Biochemist: What surface does this minibinder cover on its target, a BFN domain-containing protein from Eggerthellaceae?

The target sequence: MIPVTVQTLIVSAAPSPSIIVLQPVEEIVQEGKSRIIPIWVGVNEATQMGIALEKARFSRPMTHDLFLDALTNLDAQIDHVVINDVQGATFFARLTLRQHDRLIDLDARPSDALALAVRQKAPIYIEEDVLERASFPYVLRRTEPEASEAELSEFKKFLEGLAPEDFEG

The starting binder: GAEELIELVEQAIEFLEEFIENVDSKSREEIRELARRLKRWLERLLEEAKEYFKEDENEETYFIFATILLLAEELIKNLLDEYRRQ

A model of the two together, with the target as the first chain:
């Protein structure tokens, strides 16, 4: 299992799918070069991640709050989360709880498991084969990217400047 | 507007299709697989964009999809850097 962290969250207040970007912890310290895992999530899950990442002090009673309260009342805590499979564009997560000396594995949506882990500061992992199958090379960029028409225009020019023969092996 | 965004996503997908087809050496299969993975990711972006912009163009939603597309731009540039390094 490879330790990862939530590198960024791309989210909308309007109902839309969103992206959670994971990054291997050890590759963060190797400045300048890393891999990322972009995970598609639903709008409610993205909102929960925004709250968990301390962006929203706008607390509302959430299903996640009830879950965590139940854990506390049962003398249980989140031990860790692992992103343990990917099939197509769909990721799977295992949420491991600790109750005294017992470990209890639950299947969970990655968005729920990740948000709960961030809130409880529990470790997050990805299986090595999932990382190999689902990651992309990434050069570190600004931590607060915001789209602009100028940036999209530059991307269009970039694509138009590429020719297929430039890639013939 | 939304139409221009969708066209740009389609252009990025088309680029990746051509890249995959022209990167023809078995010694570069890992780069080709990475390109296919990125293409599938962009196809998901295209599908979501078309669905959300069918009825309304919302400025906030437009900028979210645009931001996701800029992430894809970074991934494309990194793909090309990896290809050129090999």
């Amino acid at each position: 299992m490879i330790p990862v962290t939530v590198q960024t969250l791309i989210v909308s207040a309007a109902p839309s799918p969103s992206i959670i970007v994971l990054q291997p912890v050890e590759e963060i310290v190797q400045e300048g070069k890393s891999r990322i895992i972009p995970i598609w999530v639903g709008v409610n899950e993205a909102t929960q991640m925004g709250i968990a990442l301390e962006k929203a002090r706008f607390s509302r009673p959430m299903t996640h709050d009830l879950f965590l309260d139940a854990l506390t009342n049962l003398d249980a805590q989140i031990d860790h989360v692992v992103i343990n499979d990917v099939q197509g564009a769909t990721f799977f997560a295992r949420l491991t709880l600790r109750q005294h000396d017992r470990l209890i594995d639950l299947d969970a949506r990655p968005s729920d498991a990740l948000a709960l882990a961030v809130r409880q500061k529990a470790p997050i992992y990805i299986e090595e084969d999932v990382l190999e199958r689902a990651s992309f090379p990434y050069v570190l960029r600004r931590t607060e990217p915001e789209a602009s028409e100028a940036e999209l225009s530059e991307f269009k020019k970039f694509l138009e400047g590429l020719a297929p023969e430039d890639f013939e092996g | 507007g939304a139409e221009e965004l969708i066209e740009l996503v389609e252009q990025a997908i088309e680029f990746l299709e051509e890249f995959i087809e022209n990167v023809d050496s078995k010694s570069r299969e890992e780069i080709r697989e990475l390109a296919r993975r990125l293409k599938r990711w962009l196809e998901r972006l295209l599908e979501e964009a078309k669905e959300y912009f069918k009825e309304d163009e919302n400025e906030e939603t437009y900028f979210i999809f645009a931001t996701i597309l800029l992430l894809a731009e970074e991934l494309i540039k990194n793909l090309l850097d990896e290809y050129r390094r090999q």

Structural biologist: Its three helices cover a largely hydrophobic patch of strands around target Trp40 and Phe136, plus the helical tail bearing Leu152, Phe155 and Phe167. All structures and effects here are computed predictions of the interface, not measurements.

Biochemist: Does A66E improve predicted binding?

Structural biologist: No, it declines sharply. Ala66, on binder helix 3, nestles against target Leu152, and the variant cannot be placed reliably. Glutamate probably brings too much bulk and charge to that hydrophobic contact.

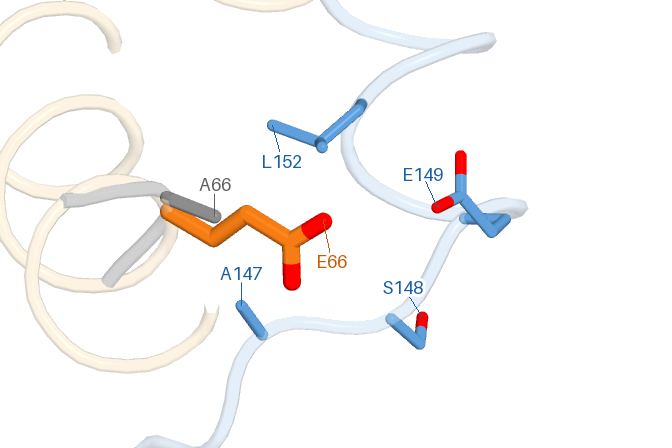
A66E overlaid on the parent's pose near target Glu149 and Leu152, with the old side chain gray, the new orange and target residues blue. Dashes in these pictures mark polar contacts in a single prediction; a bond that most other predictions lack is treated as absent in the text.

Biochemist: Gain, loss or no change from L70Y+L80F?

Structural biologist: A large predicted loss. In helix 3, Leu70 meets target Ala147, Glu151 and Leu152, while Leu80 meets Phe158. No dependable arrangement emerges; either ring might crowd the tail.

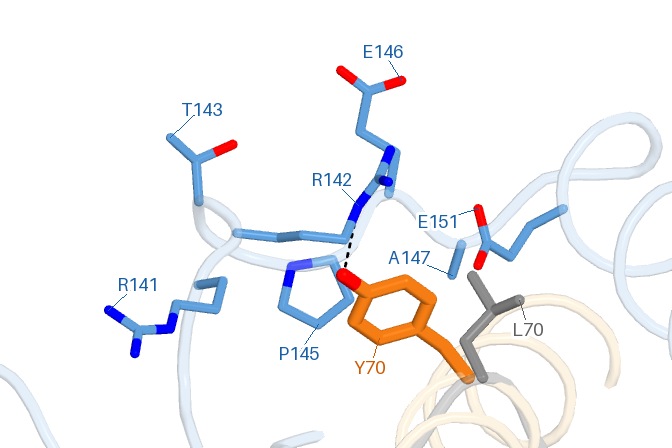
L70Y near target Arg141, Ala147 and Glu151.

Biochemist: Would it bind better or worse after E18G+E74M?

Structural biologist: Better, by prediction, and this becomes the parent sequence. Position 74 gives up a salt bridge to target Arg141, but methionine still lies against that residue and reaches Tyr138 and Pro145, perhaps making up for it. Position 18, in helix 1, only grazes target Pro164 either way. Neither mutation can take sole credit.

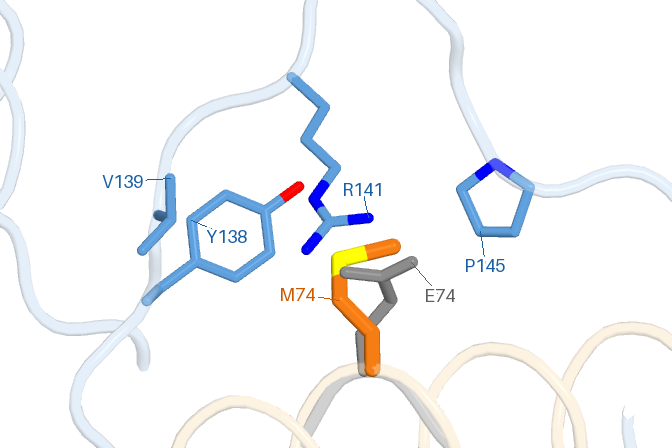
E74M beside target Tyr138, Arg141 and Pro145.

Biochemist: Is R37E+R44F an upgrade or a downgrade?

Structural biologist: A steep predicted downgrade, with no trustworthy placement. In helix 2, Arg37 hydrogen-bonds to the backbone of target Glu132, Arg133 and Ser135, and Arg44 rests on Trp40. Glutamate cannot donate those bonds, a plausible cause, though phenylalanine may contribute.

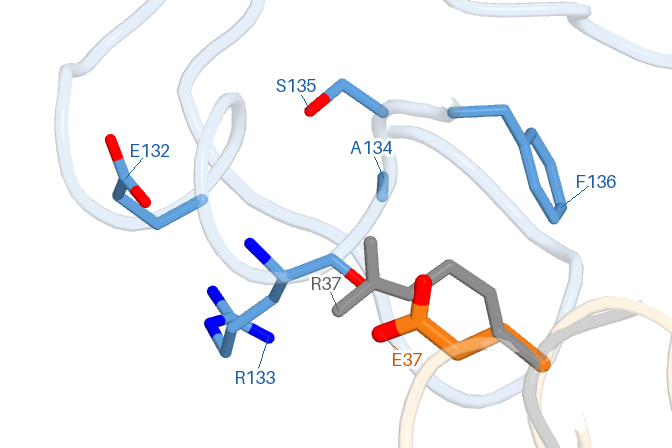
R37E overlaid on the parent's pose near target Glu132, Arg133 and Ser135.

Biochemist: Does I68M weaken binding?

Structural biologist: Yes, in the model. Ile68, in helix 3, sits against target Ile10, Ile19 and Trp40. Methionine keeps the latter two but trades Ile10 for Pro17 and Ser18, and binder Glu60 loses its hydrogen bond to target Ser12. The branched side chain seems to fit better.

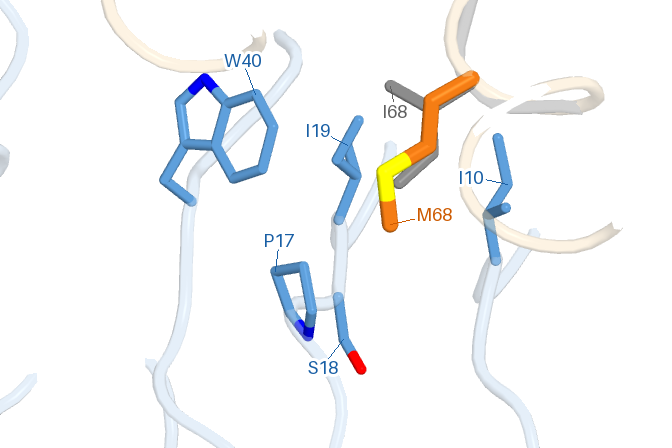
I68M among target Ile10, Pro17, Ser18, Ile19 and Trp40.

Biochemist: Does R28K+R37E+F63Y+I68M improve on the parent sequence?

Structural biologist: No, predicted binding falls steeply and the docking is uncertain. Loop residue Arg28 hardly reaches the target, while Phe63 contacts target Ala147. I68M is already unfavorable alone, and R37E again removes backbone hydrogen-bond donors, so suspicion falls on those two.

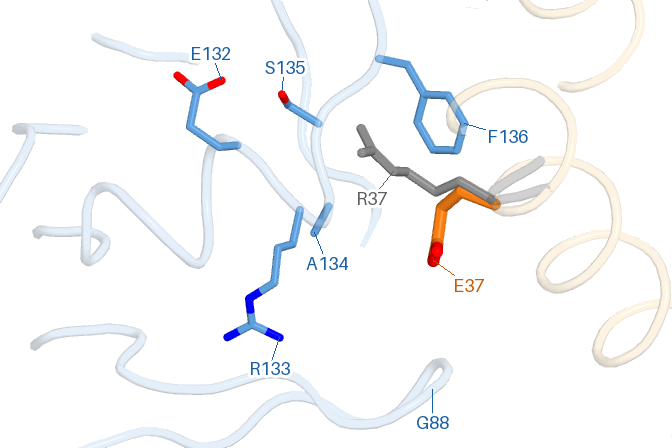
R37E overlaid on the parent's pose beside target Arg133, Ser135 and Phe136.

Biochemist: Gain, loss or no change from D81E?

Structural biologist: No predicted change. Neither acid makes a lasting target contact from this helix 3 position, so the extra length probably matters little. We keep the parent sequence.

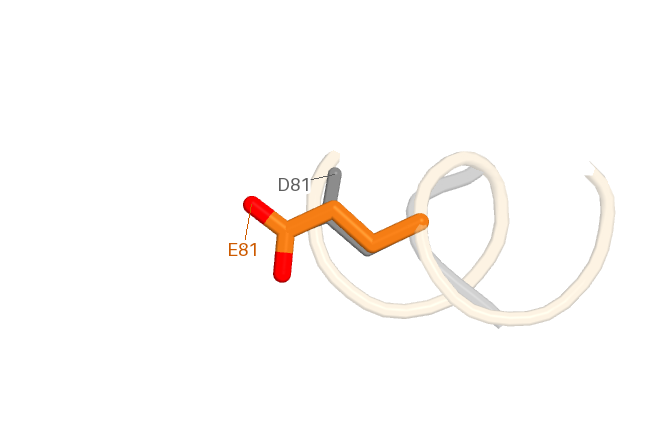
D81E, with no target residue close enough to draw.

Biochemist: Better or worse after L8Y+Y62N+L71I+I76Y?

Structural biologist: Much worse, the prediction says, with no credible complex. Leu8, Tyr62 and Ile76 all hold the target's tail, between them covering Leu152, Phe155, Phe158 and Leu159, while Leu71 skims the strands. New tyrosines could crowd the tail, and asparagine offers less hydrophobic surface, but the effects are inseparable.

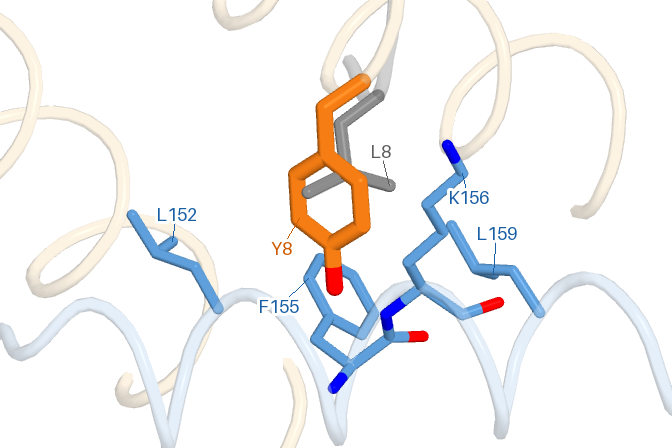
L8Y overlaid on the parent's pose near target Phe155, Lys156 and Leu159.

Biochemist: Is N78G an upgrade or a downgrade?

Structural biologist: A predicted upgrade, so it joins the parent sequence. Asn78, in helix 3, hydrogen-bonds to the backbone of target Pro137, which glycine merely brushes. Binder Tyr52 gains contact with target Ser16, but other contacts disappear, so these changes don't explain the gain.

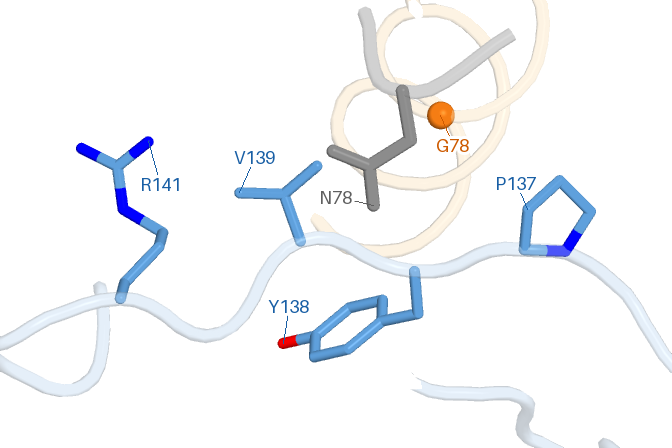
N78G beside target Pro137, Tyr138 and Val139.

Biochemist: Does L5V+L70H+M74I+L79R weaken binding?

Structural biologist: Yes, greatly, in the model, which finds no convincing fit. Leu5 contacts target Leu152, Leu70 meets Ala147 and Glu151, Met74 meets Tyr138 and Arg141, and Leu79 lies near Pro137. As with L70Y, a ring replaces Leu70, though neither step isolates that change.

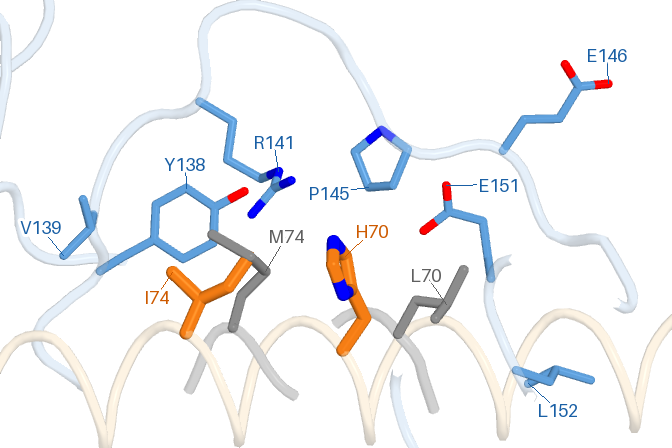
L70H+M74I overlaid on the parent's pose near target Tyr138, Arg141 and Glu151.

Biochemist: Does R44A+L45Q+E82Q+R85D improve binding?

Structural biologist: No, it is expected to decline. Asp85 turns a repulsion from target Lys33 into a salt bridge, and Gln82 reaches Pro137. But Ala44 loses target Trp40, and polar Gln45 replaces leucine against that ring. Poorer cover of the tryptophan may outweigh the better charge pairing.

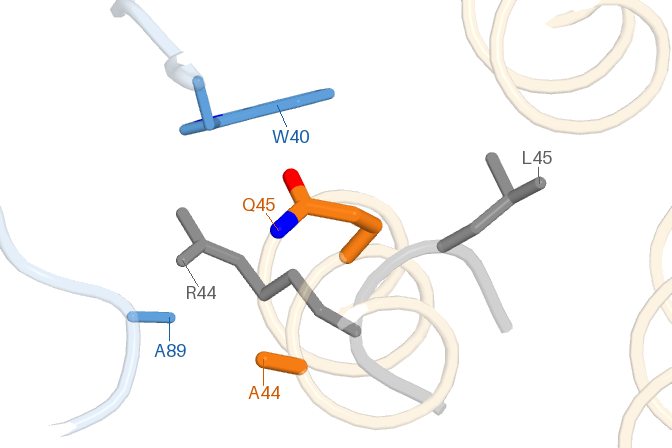
R44A+L45Q near target Trp40 and Ala89.

Biochemist: Gain, loss or no change from A12M+N22R+L34Y+E73Q?

Structural biologist: A heavy predicted loss, leaving the binder's position unclear. In the parent, Ala12 meets target Leu159, Asn22 meets Pro164, Leu34 meets Phe136 and Pro137, and Glu73 meets Phe155. The first three all grow, so crowding is possible.

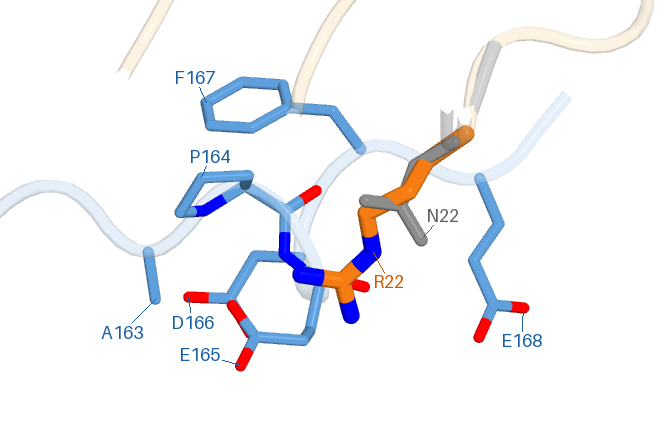
N22R overlaid on the parent's pose near target Pro164, Phe167 and Glu168.

Biochemist: Better or worse after F63R+M74N+L75I+L79I?

Structural biologist: Better, as modelled, and all four enter the parent sequence. Asn74 retains target Tyr138 and Arg141 and adds a backbone-to-backbone hydrogen bond with Val139. Ile75 adds Tyr138 to its contacts with Ile36 and Phe136, and Ile79 closes on Pro137, while Arg63 loosens from Ala147. Helix 3 seems to sit more snugly along the strand, though no single mutation is isolated.

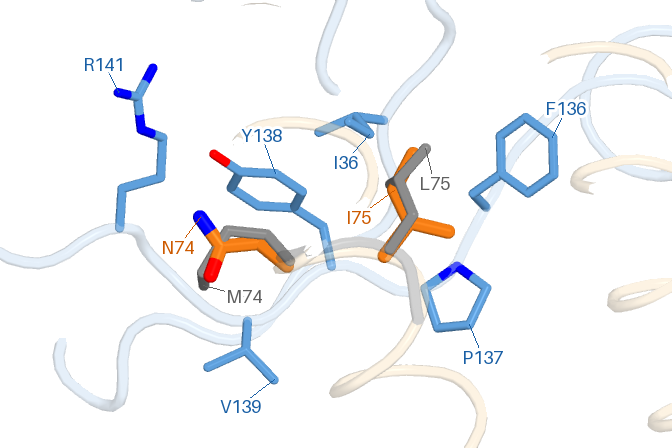
M74N+L75I beside target Ile36, Phe136, Tyr138, Val139 and Arg141.

Biochemist: Is F15Q+R44A an upgrade or a downgrade?

Structural biologist: A major predicted downgrade. Phe15, in helix 1, lies among target Leu159, Leu162 and Phe167. Glutamine gains a hydrogen bond to Leu159's backbone but loses Phe167, and Ala44 again abandons Trp40. Both lose an aromatic partner, which one hydrogen bond apparently cannot offset.

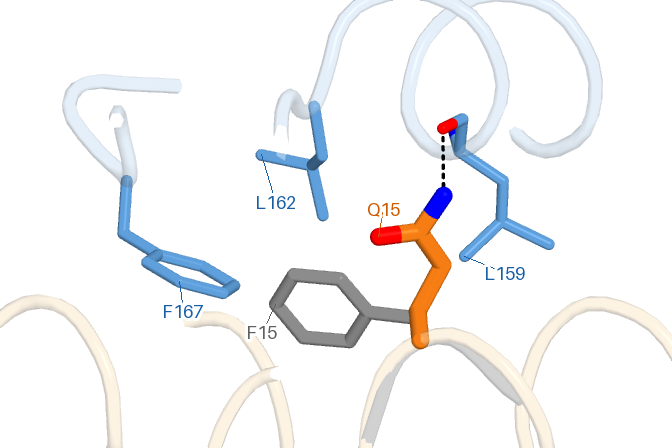
F15Q among target Leu159, Leu162 and Phe167.

Biochemist: Does E4D+D24I+G78I+L80Y weaken binding?

Structural biologist: No, predicted binding looks unaffected, so the parent sequence stays. Asp4 escapes repulsion from target Glu149, while Ile24 loses Glu168. Ile78 settles against target Pro137, Tyr138 and Val139, and Tyr80 adds Phe158. Evidently 78 and 80 can hold larger side chains, at least in this combination.

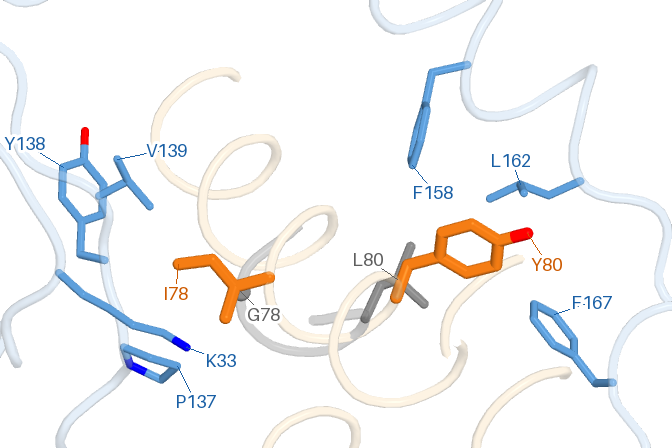
G78I+L80Y near target Pro137, Tyr138, Phe158 and Phe167.

Biochemist: Which design comes out best overall?

Structural biologist: The one with E18G+F63R+E74N+L75I+N78G+L79I relative to the start. It is predicted to bind far better, through a confidently modelled interface.

Its sequence: GAEELIELVEQAIEFLEGFIENVDSKSREEIRELARRLKRWLERLLEEAKEYFKEDENEETYRIFATILLLAENIIKGILDEYRRQ

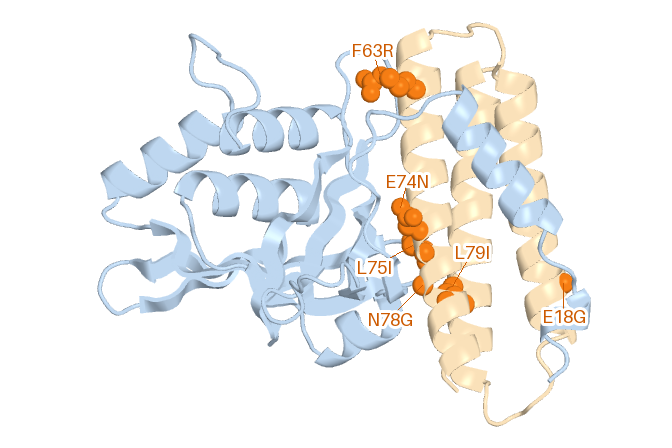
The whole final complex, target pale blue and binder pale orange, with side chains that differ from the start as orange spheres.

Biochemist: So what does this target want from a binder?

Structural biologist: The predictions favor hydrophobic cover of its tail, with binder Leu8, Phe15, Leu70, Ile76 and a small Ala66. On the strands they favor Trp41, Arg44 and Leu45 around target Trp40, branched Ile68 against Ile10 and Ile19, and Ile75 and Ile79 along Phe136 to Tyr138. Binder Arg37 supplies hydrogen bonds to the target backbone. Position 74 does well with neutral methionine or asparagine, and glycine beats asparagine at 78.

They disfavor glutamate at 66 and methionine at 68. More tentatively, since these mutations come in groups, avoid an acid at 37, rings at 70, alanine at 44, and polar replacements at 15 or 45.